A single phenylalanine, set on a strand, marked the binding site on the molybdopterin synthase sulfur carrier subunit from the Terrabacteria group. The site also held two arginines, several acidic residues and a hydrophobic stretch.

Target sequence: MSQVTVLLRGAYRDFAGRSRMSVDAATVGEALERAIEACPALRERVRDEHGRLREHLNVFANDEDIRRLDGERTALNEGDIVHLIPAISGG

Starting minibinder, 81 residues: GDDAIVTIYFSDDDGNRLRLRFRVSELTYEEQVAFARRIAKIFKDHRMVLAYYDVLDRVEELRKNGELGDEEFRIRIPKRQ

The two are predicted to dock like this:
Amino acid sequence: MSQVTVLLRGAYRDFAGRSRMSVDAATVGEALERAIEACPALRERVRDEHGRLREHLNVFANDEDIRRLDGERTALNEGDIVHLIPAISGG
Amino acid sequence: GDDAIVTIYFSDDDGNRLRLRFRVSELTYEEQVAFARRIAKIFKDHRMVLAYYDVLDRVEELRKNGELGDEEFRIRIPKRQ
Repeated sequence: MSQVTVLLRGAYRDFAGRSRMSVDAATVGEALERAIEACPALRERVRDEHGRLREHLNVFANDEDIRRLDGERTALNEGDIVHLIPAISGG
Repeated sequence: GDDAIVTIYFSDDDGNRLRLRFRVSELTYEEQVAFARRIAKIFKDHRMVLAYYDVLDRVEELRKNGELGDEEFRIRIPKRQ
């Protein structure tokens, strides 16, 4: 478990009513679940009906798109930042 | 206030440049995403997109505090190897 920051960008900031939160998580997927537990309104905006990440969401661990890493299994270190960003192309 | 116009200048070390200008009251989530996609396409560096969202967060802070006027921001990120 590492203490990490989840940054909520754009519409996600407004859905959650906050721009950031600190959570304990070992992976990106766990960080997302801790964020959803803290702000349940995020669940339907982060997850589809199959529990997968929405197509219109990009998730970064620090400055890297997790699609270029291990996806939700991407390991997190103490002080890492997980960004939730409305979808962008190019990764 | 919400009628404020924000201008953001982007540049990197390869000569890529972009100027975005918008009225805050007219900025929709769809337009925010369209700008982010354009930034990603031009600069091919996600740090530029992250910096763009840092600016949007700063604009929202100024708006909430009643301090938002016409603002100019400059984002320069050297290209990484």

All structures and all shifts in binding were computed, and none was checked by experiment.

The binder's first helix lay against target Ala11, Asp14, Pro86 and Ile88. Its second reached from target Phe60 across the hydrophobic stretch to Arg9 and Arg13. Every change was made in the binder, on the running best, which at first was the starting design.

## Mutant 1

With p.Val33Ile and p.Asp57Thr, predicted affinity fell. Binder Val33, in the first helix, had rested on target Pro86, and Asp57, in the second, had formed salt bridges with target Arg9 and Arg13. The mutant could not be placed reliably. Losing the acid was a plausible cause, though the bulkier isoleucine may have contributed.

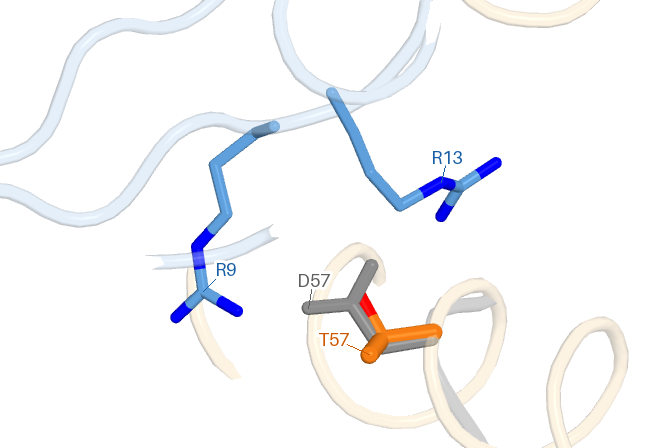
p.Asp57Thr overlaid on the earlier pose, with the old side chain gray, the new one orange, and target Arg9 and Arg13 blue. In every panel, a dashed line is a polar contact in that particular model; some don't hold up in repeat predictions, and the text doesn't count them.

## Mutant 2

The pair p.Tyr29Met and p.His46Glu scored far below the running best. Binder Tyr29, in the first helix, had touched target Ala11 and hydrogen-bonded to Asp14, while His46, in the second, had leaned on target Phe60. Both rings were removed, and no dependable complex emerged to show which loss mattered.

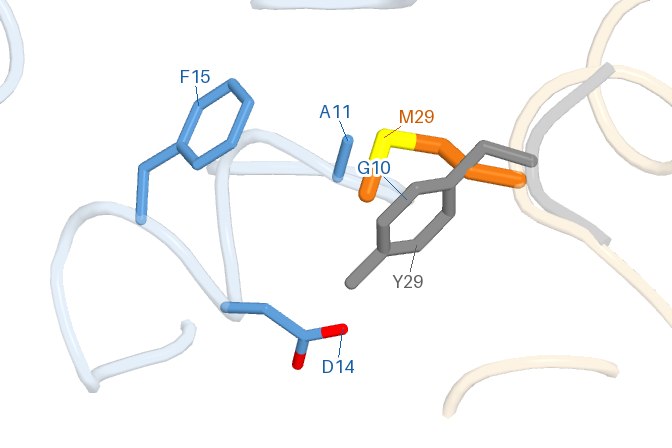
p.Tyr29Met overlaid on the earlier pose, beside target Gly10, Ala11, Asp14 and Phe15.

## Mutant 3

Together, p.Gln32Trp and p.His46Gly were predicted to be severely damaging. Binder Gln32, in the first helix, had only grazed target Gly10, and His46 had met target Phe60. The new binding mode was uncertain. Tryptophan may have crowded the interface, or glycine may have loosened the second helix.

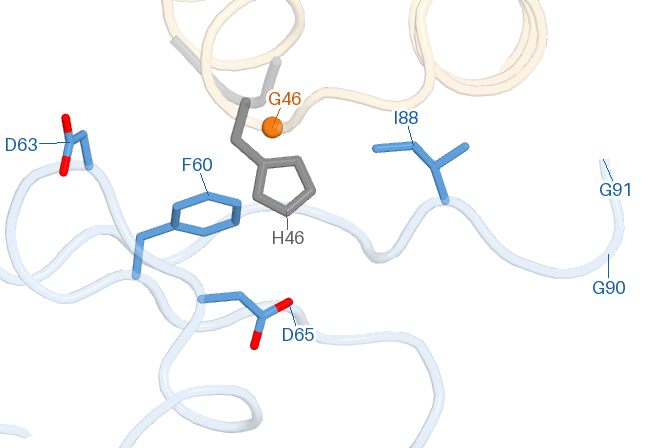
p.His46Gly with target residues including Phe60, Asp63 and Ile88.

## Mutant 4

Combining p.Val33Ala and p.His46Ala raised predicted affinity, and both entered the running best. Binder Ala33 only brushed target Pro86, but Ala46 kept the contact with target Phe60. Binder Tyr29 now also reached target Gly10, and binder Ala40 met target Ile88. Small, helix-favoring side chains may have let the helices settle closer, although neither change could be credited alone.

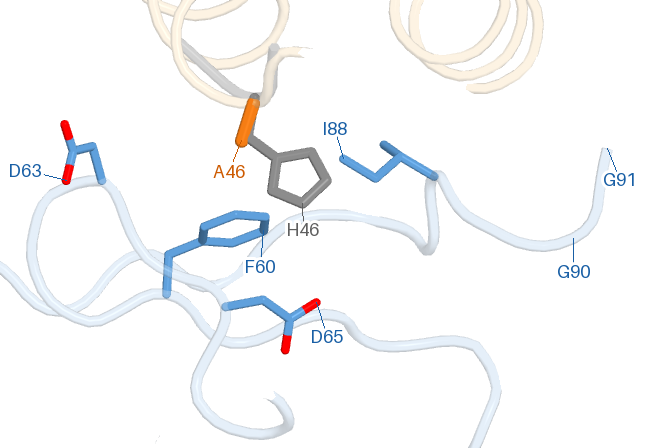
p.His46Ala with target residues including Phe60, Asp63 and Ile88.

## Mutant 5

The change p.Tyr53Met was computed to be highly unfavorable. From the second helix, binder Tyr53 had lain against target Arg9 and Ile85. With methionine, no trustworthy pose was found, suggesting that a flexible chain could not replace the broad, rigid ring.

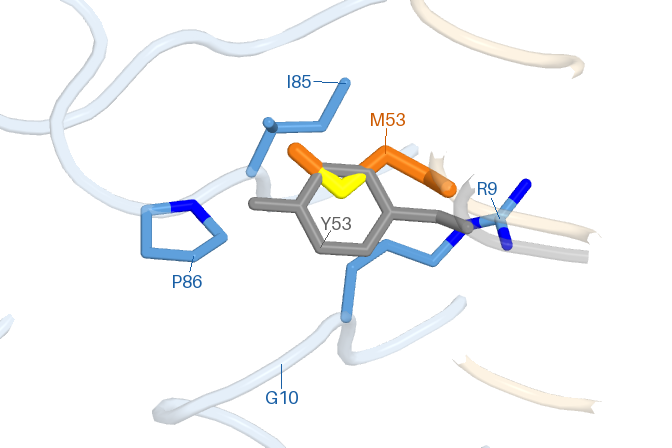
p.Tyr53Met among target Arg9, Gly10, Ile85 and Pro86.

## Mutant 6

After p.Ala36Ile and p.Glu60Lys, predicted affinity was much lower. In the binder's first helix, Ile36 lost alanine's faint contact with target Ile88. In the second, Lys60 still lay on target Arg13 and gained a salt bridge to Asp14, but brought positive charge beside the arginine. Binder Tyr29 left target Gly10, and binder Ala40 and Val49 left Ile88. Repulsion, added bulk or both may have been responsible.

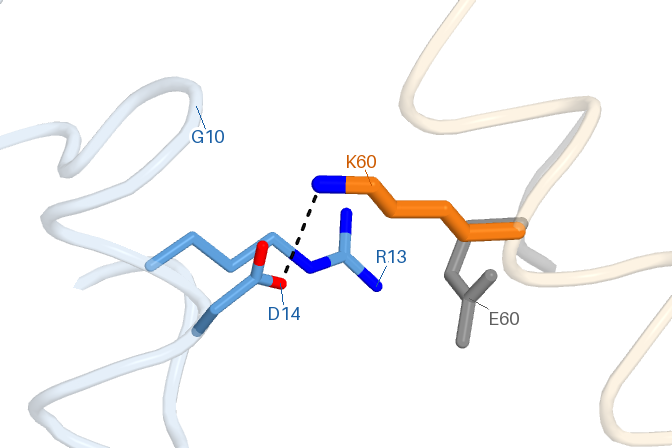
p.Glu60Lys near target Gly10, Arg13 and Asp14.

## Mutant 7

The mutant carrying p.Tyr29Leu and p.Ala46Asp scored far below the running best. Binder Leu29 still touched target Gly10 and Ala11 but lost tyrosine's packing and hydrogen bond with Asp14. Binder Asp46 stayed on target Phe60, joined by binder Leu50. Pressing a carboxylate against a nonpolar ring could have been costly, as could giving up the tyrosine.

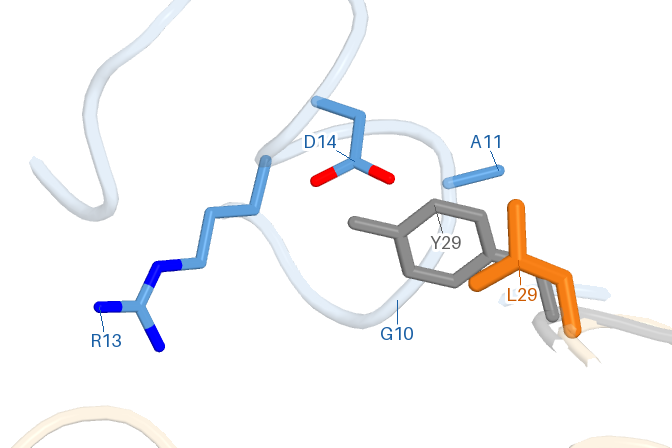
p.Tyr29Leu beside target Gly10, Ala11, Arg13 and Asp14.

## Mutant 8

With p.Leu56Asp, predicted affinity fell steeply. Binder Leu56, in the second helix, had made no lasting target contact, and the mutant's placement was unresolved, so contacts gave no explanation. Aspartate, charged and poorly suited to helices, may have disturbed the binder's own fold.

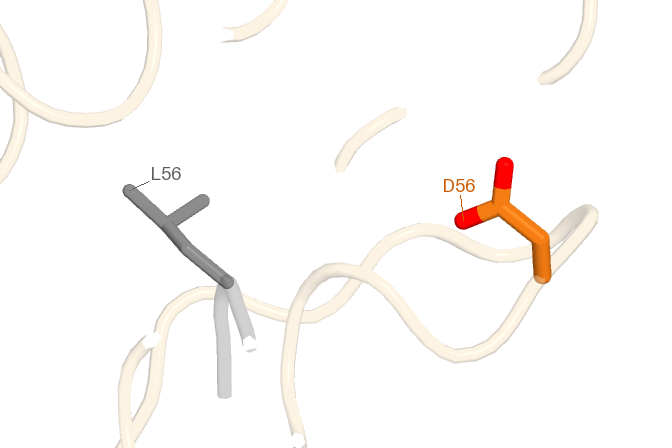
p.Leu56Asp overlaid on the earlier pose, with no target residue near enough to draw.

## Mutant 9

The change p.Glu61Asp was predicted to be advantageous and joined the running best. Binder Glu61, in the second helix, had lacked a regular partner on the target, whereas Asp61 formed a salt bridge with target Arg13. The shorter acid apparently positioned its charge better. The gain came even though binder Lys64 now sat near Arg13 and binder Tyr29 lost its hydrogen bond to target Asp14.

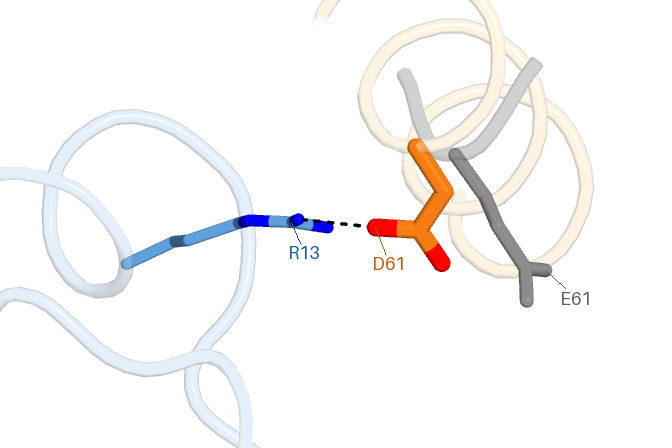
p.Glu61Asp next to target Arg13.

## Mutant 10

Introducing p.Lys64Ala was predicted to be tolerated, with about the same result, and the running best kept lysine. Alanine at this second-helix position removed the positive charge near target Arg13 and made no stable contact of its own. Any repulsion had therefore probably cost little.

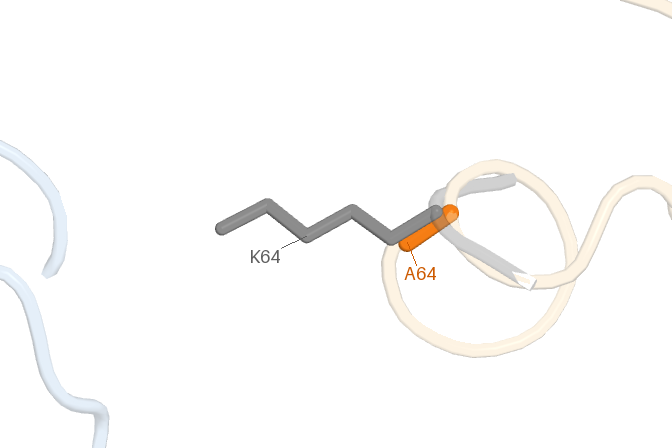
p.Lys64Ala, with no target residue within drawing range.

## Mutant 11

For p.Tyr53Phe, predicted affinity was lower. Binder Phe53 retained the contacts with target Arg9 and Ile85 and added Pro86, while binder Tyr29 regained its hydrogen bond to target Asp14. These contacts did not account for the decline, which implied some role for the missing hydroxyl.

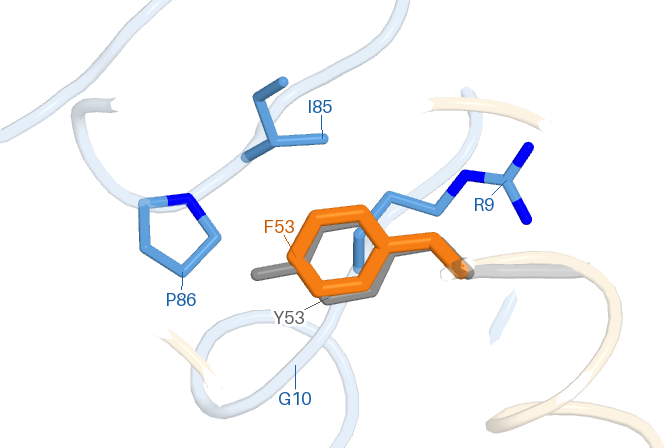
p.Tyr53Phe among target Arg9, Gly10, Ile85 and Pro86.

## Mutant 12

Jointly, p.Asp54Glu and p.Arg80Asn were computed to be strongly unfavorable. In the binder's second helix, Glu54 preserved the salt bridge to target Arg9. In a loop, Asn80 lost arginine's bridges to target Asp63 and Glu64, a likely cost that was not isolated. Binder Ala40 also left target Ile88, and extra contacts from binder Tyr29, Tyr53 and Asp57 did not compensate.

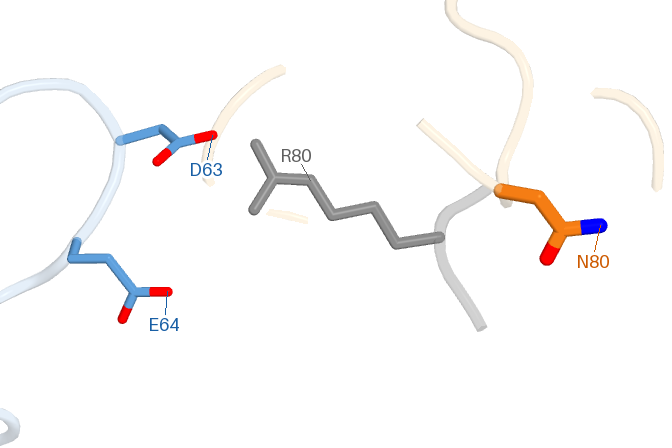
p.Arg80Asn with target Asp63 and Glu64.

## Mutant 13

Under p.Asp54Val and p.Glu60Trp, predicted affinity fell sharply. Binder Asp54 had paired with target Arg9, and binder Glu60 had rested on target Arg13. No convincing complex was modelled. Swapping two acids for hydrophobic residues probably spoiled the charge match with these arginines.

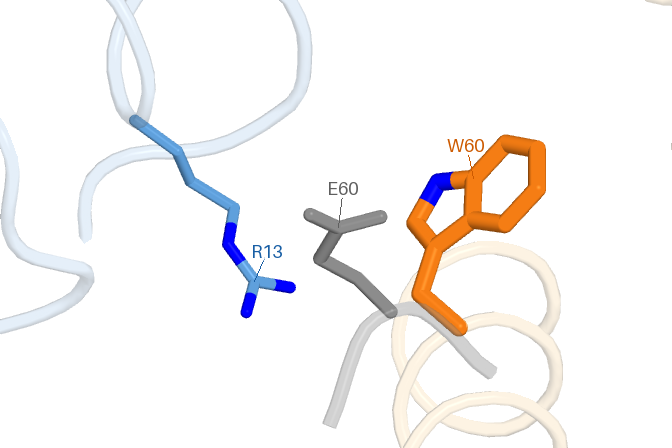
p.Glu60Trp next to target Arg13.

## Mutant 14

The combination of p.Val49Ile and p.Arg80Lys scored below the running best. Binder Ile49, in the second helix, touched target Ile88 as valine had, but binder Ala40 no longer did. Binder Lys80 merely skimmed target Glu64, where arginine had bridged both Asp63 and Glu64. Arginine's longer, forked side chain may have suited these neighboring acids, though the extra bulk at position 49 could also have hurt.

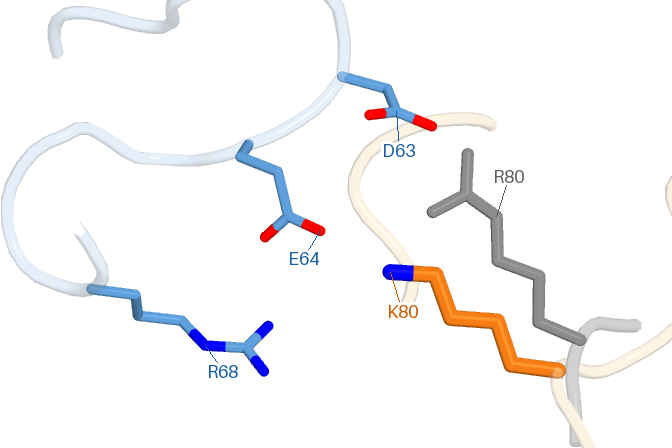
p.Arg80Lys with target Asp63, Glu64 and Arg68.

## Mutant 15

The changes p.Ala36Trp and p.Leu50Asn were predicted to be very damaging. Binder Ala36 had lightly touched target Ile88, and Leu50, in the second helix, had covered target Asp63 and His83. The mutant had no well-defined position on the target. Tryptophan may have lacked room, or asparagine may have sacrificed useful nonpolar packing.

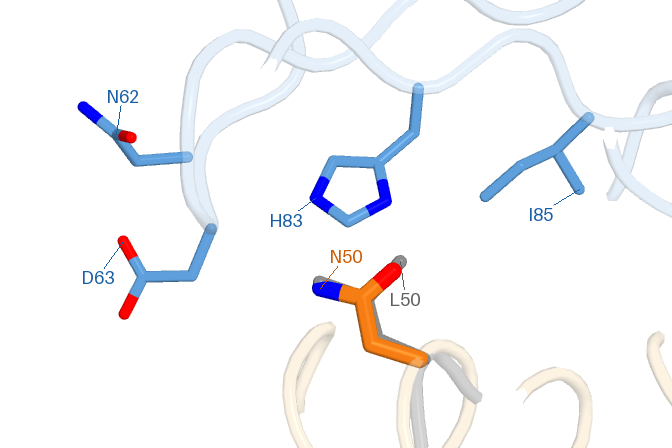
p.Leu50Asn overlaid on the earlier pose, near target Asn62, Asp63, His83 and Ile85.

## Mutant 16

With p.Tyr9Arg and p.Leu56Gln, predicted affinity rose, and this mutant became the running best. Neither binder position, 9 in the first strand or 56 in the second helix, engaged the target consistently before or after. Contacts thus left the gain unexplained, and neither change was tested alone. Position 56 evidently could accept a neutral polar residue, at least in this pairing.

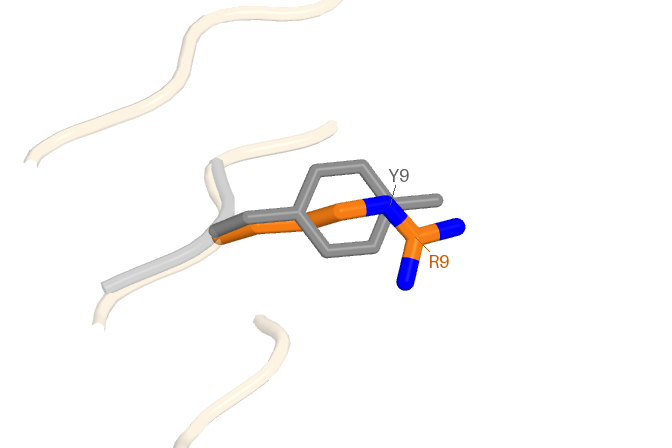
p.Tyr9Arg, with no target residue close enough to show.

## The resulting design

Mutant 16 was the best overall, with predicted affinity far higher than at the start and a confidently modelled interface. It carried p.Tyr9Arg, p.Val33Ala, p.His46Ala, p.Leu56Gln and p.Glu61Asp.

Final sequence: GDDAIVTIRFSDDDGNRLRLRFRVSELTYEEQAAFARRIAKIFKDARMVLAYYDVQDRVEDLRKNGELGDEEFRIRIPKRQ

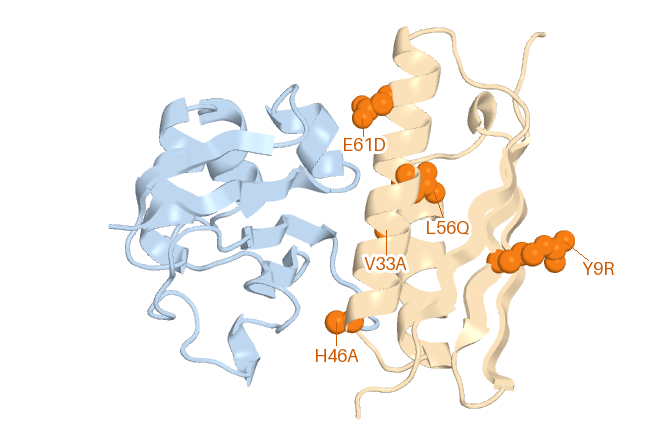
The whole final complex, with the target pale blue, the binder pale orange and side chains differing from the start as orange spheres.

## What the target asked of a binder

The predictions favored matched charges: binder aspartates at 54, 57 and 61, together with Glu60, facing target Arg9 and Arg13, and binder Arg80 facing target Asp63 and Glu64. Against target Arg9 and Ile85, they preferred tyrosine at binder position 53 to phenylalanine and especially methionine. Single changes supported Tyr53 and Asp61, whereas the other interface preferences rested on paired changes and modelled contacts.

For packing, the favored design put binder Tyr29 over target Gly10, Ala11 and Asp14, and binder Leu50 on target Asp63 and His83. Binder Arg37, Ala40 and Val49 gathered around target Ile88. Alanine suited binder positions 33 and 36, and also 46, opposite target Phe60.

The predictions argued against aspartate at binder position 56 and, less certainly, against bulk at 32 or 36, an acid or glycine at 46, replacing Tyr29, Leu50 or Arg80, and removing the acids that faced the target's arginines.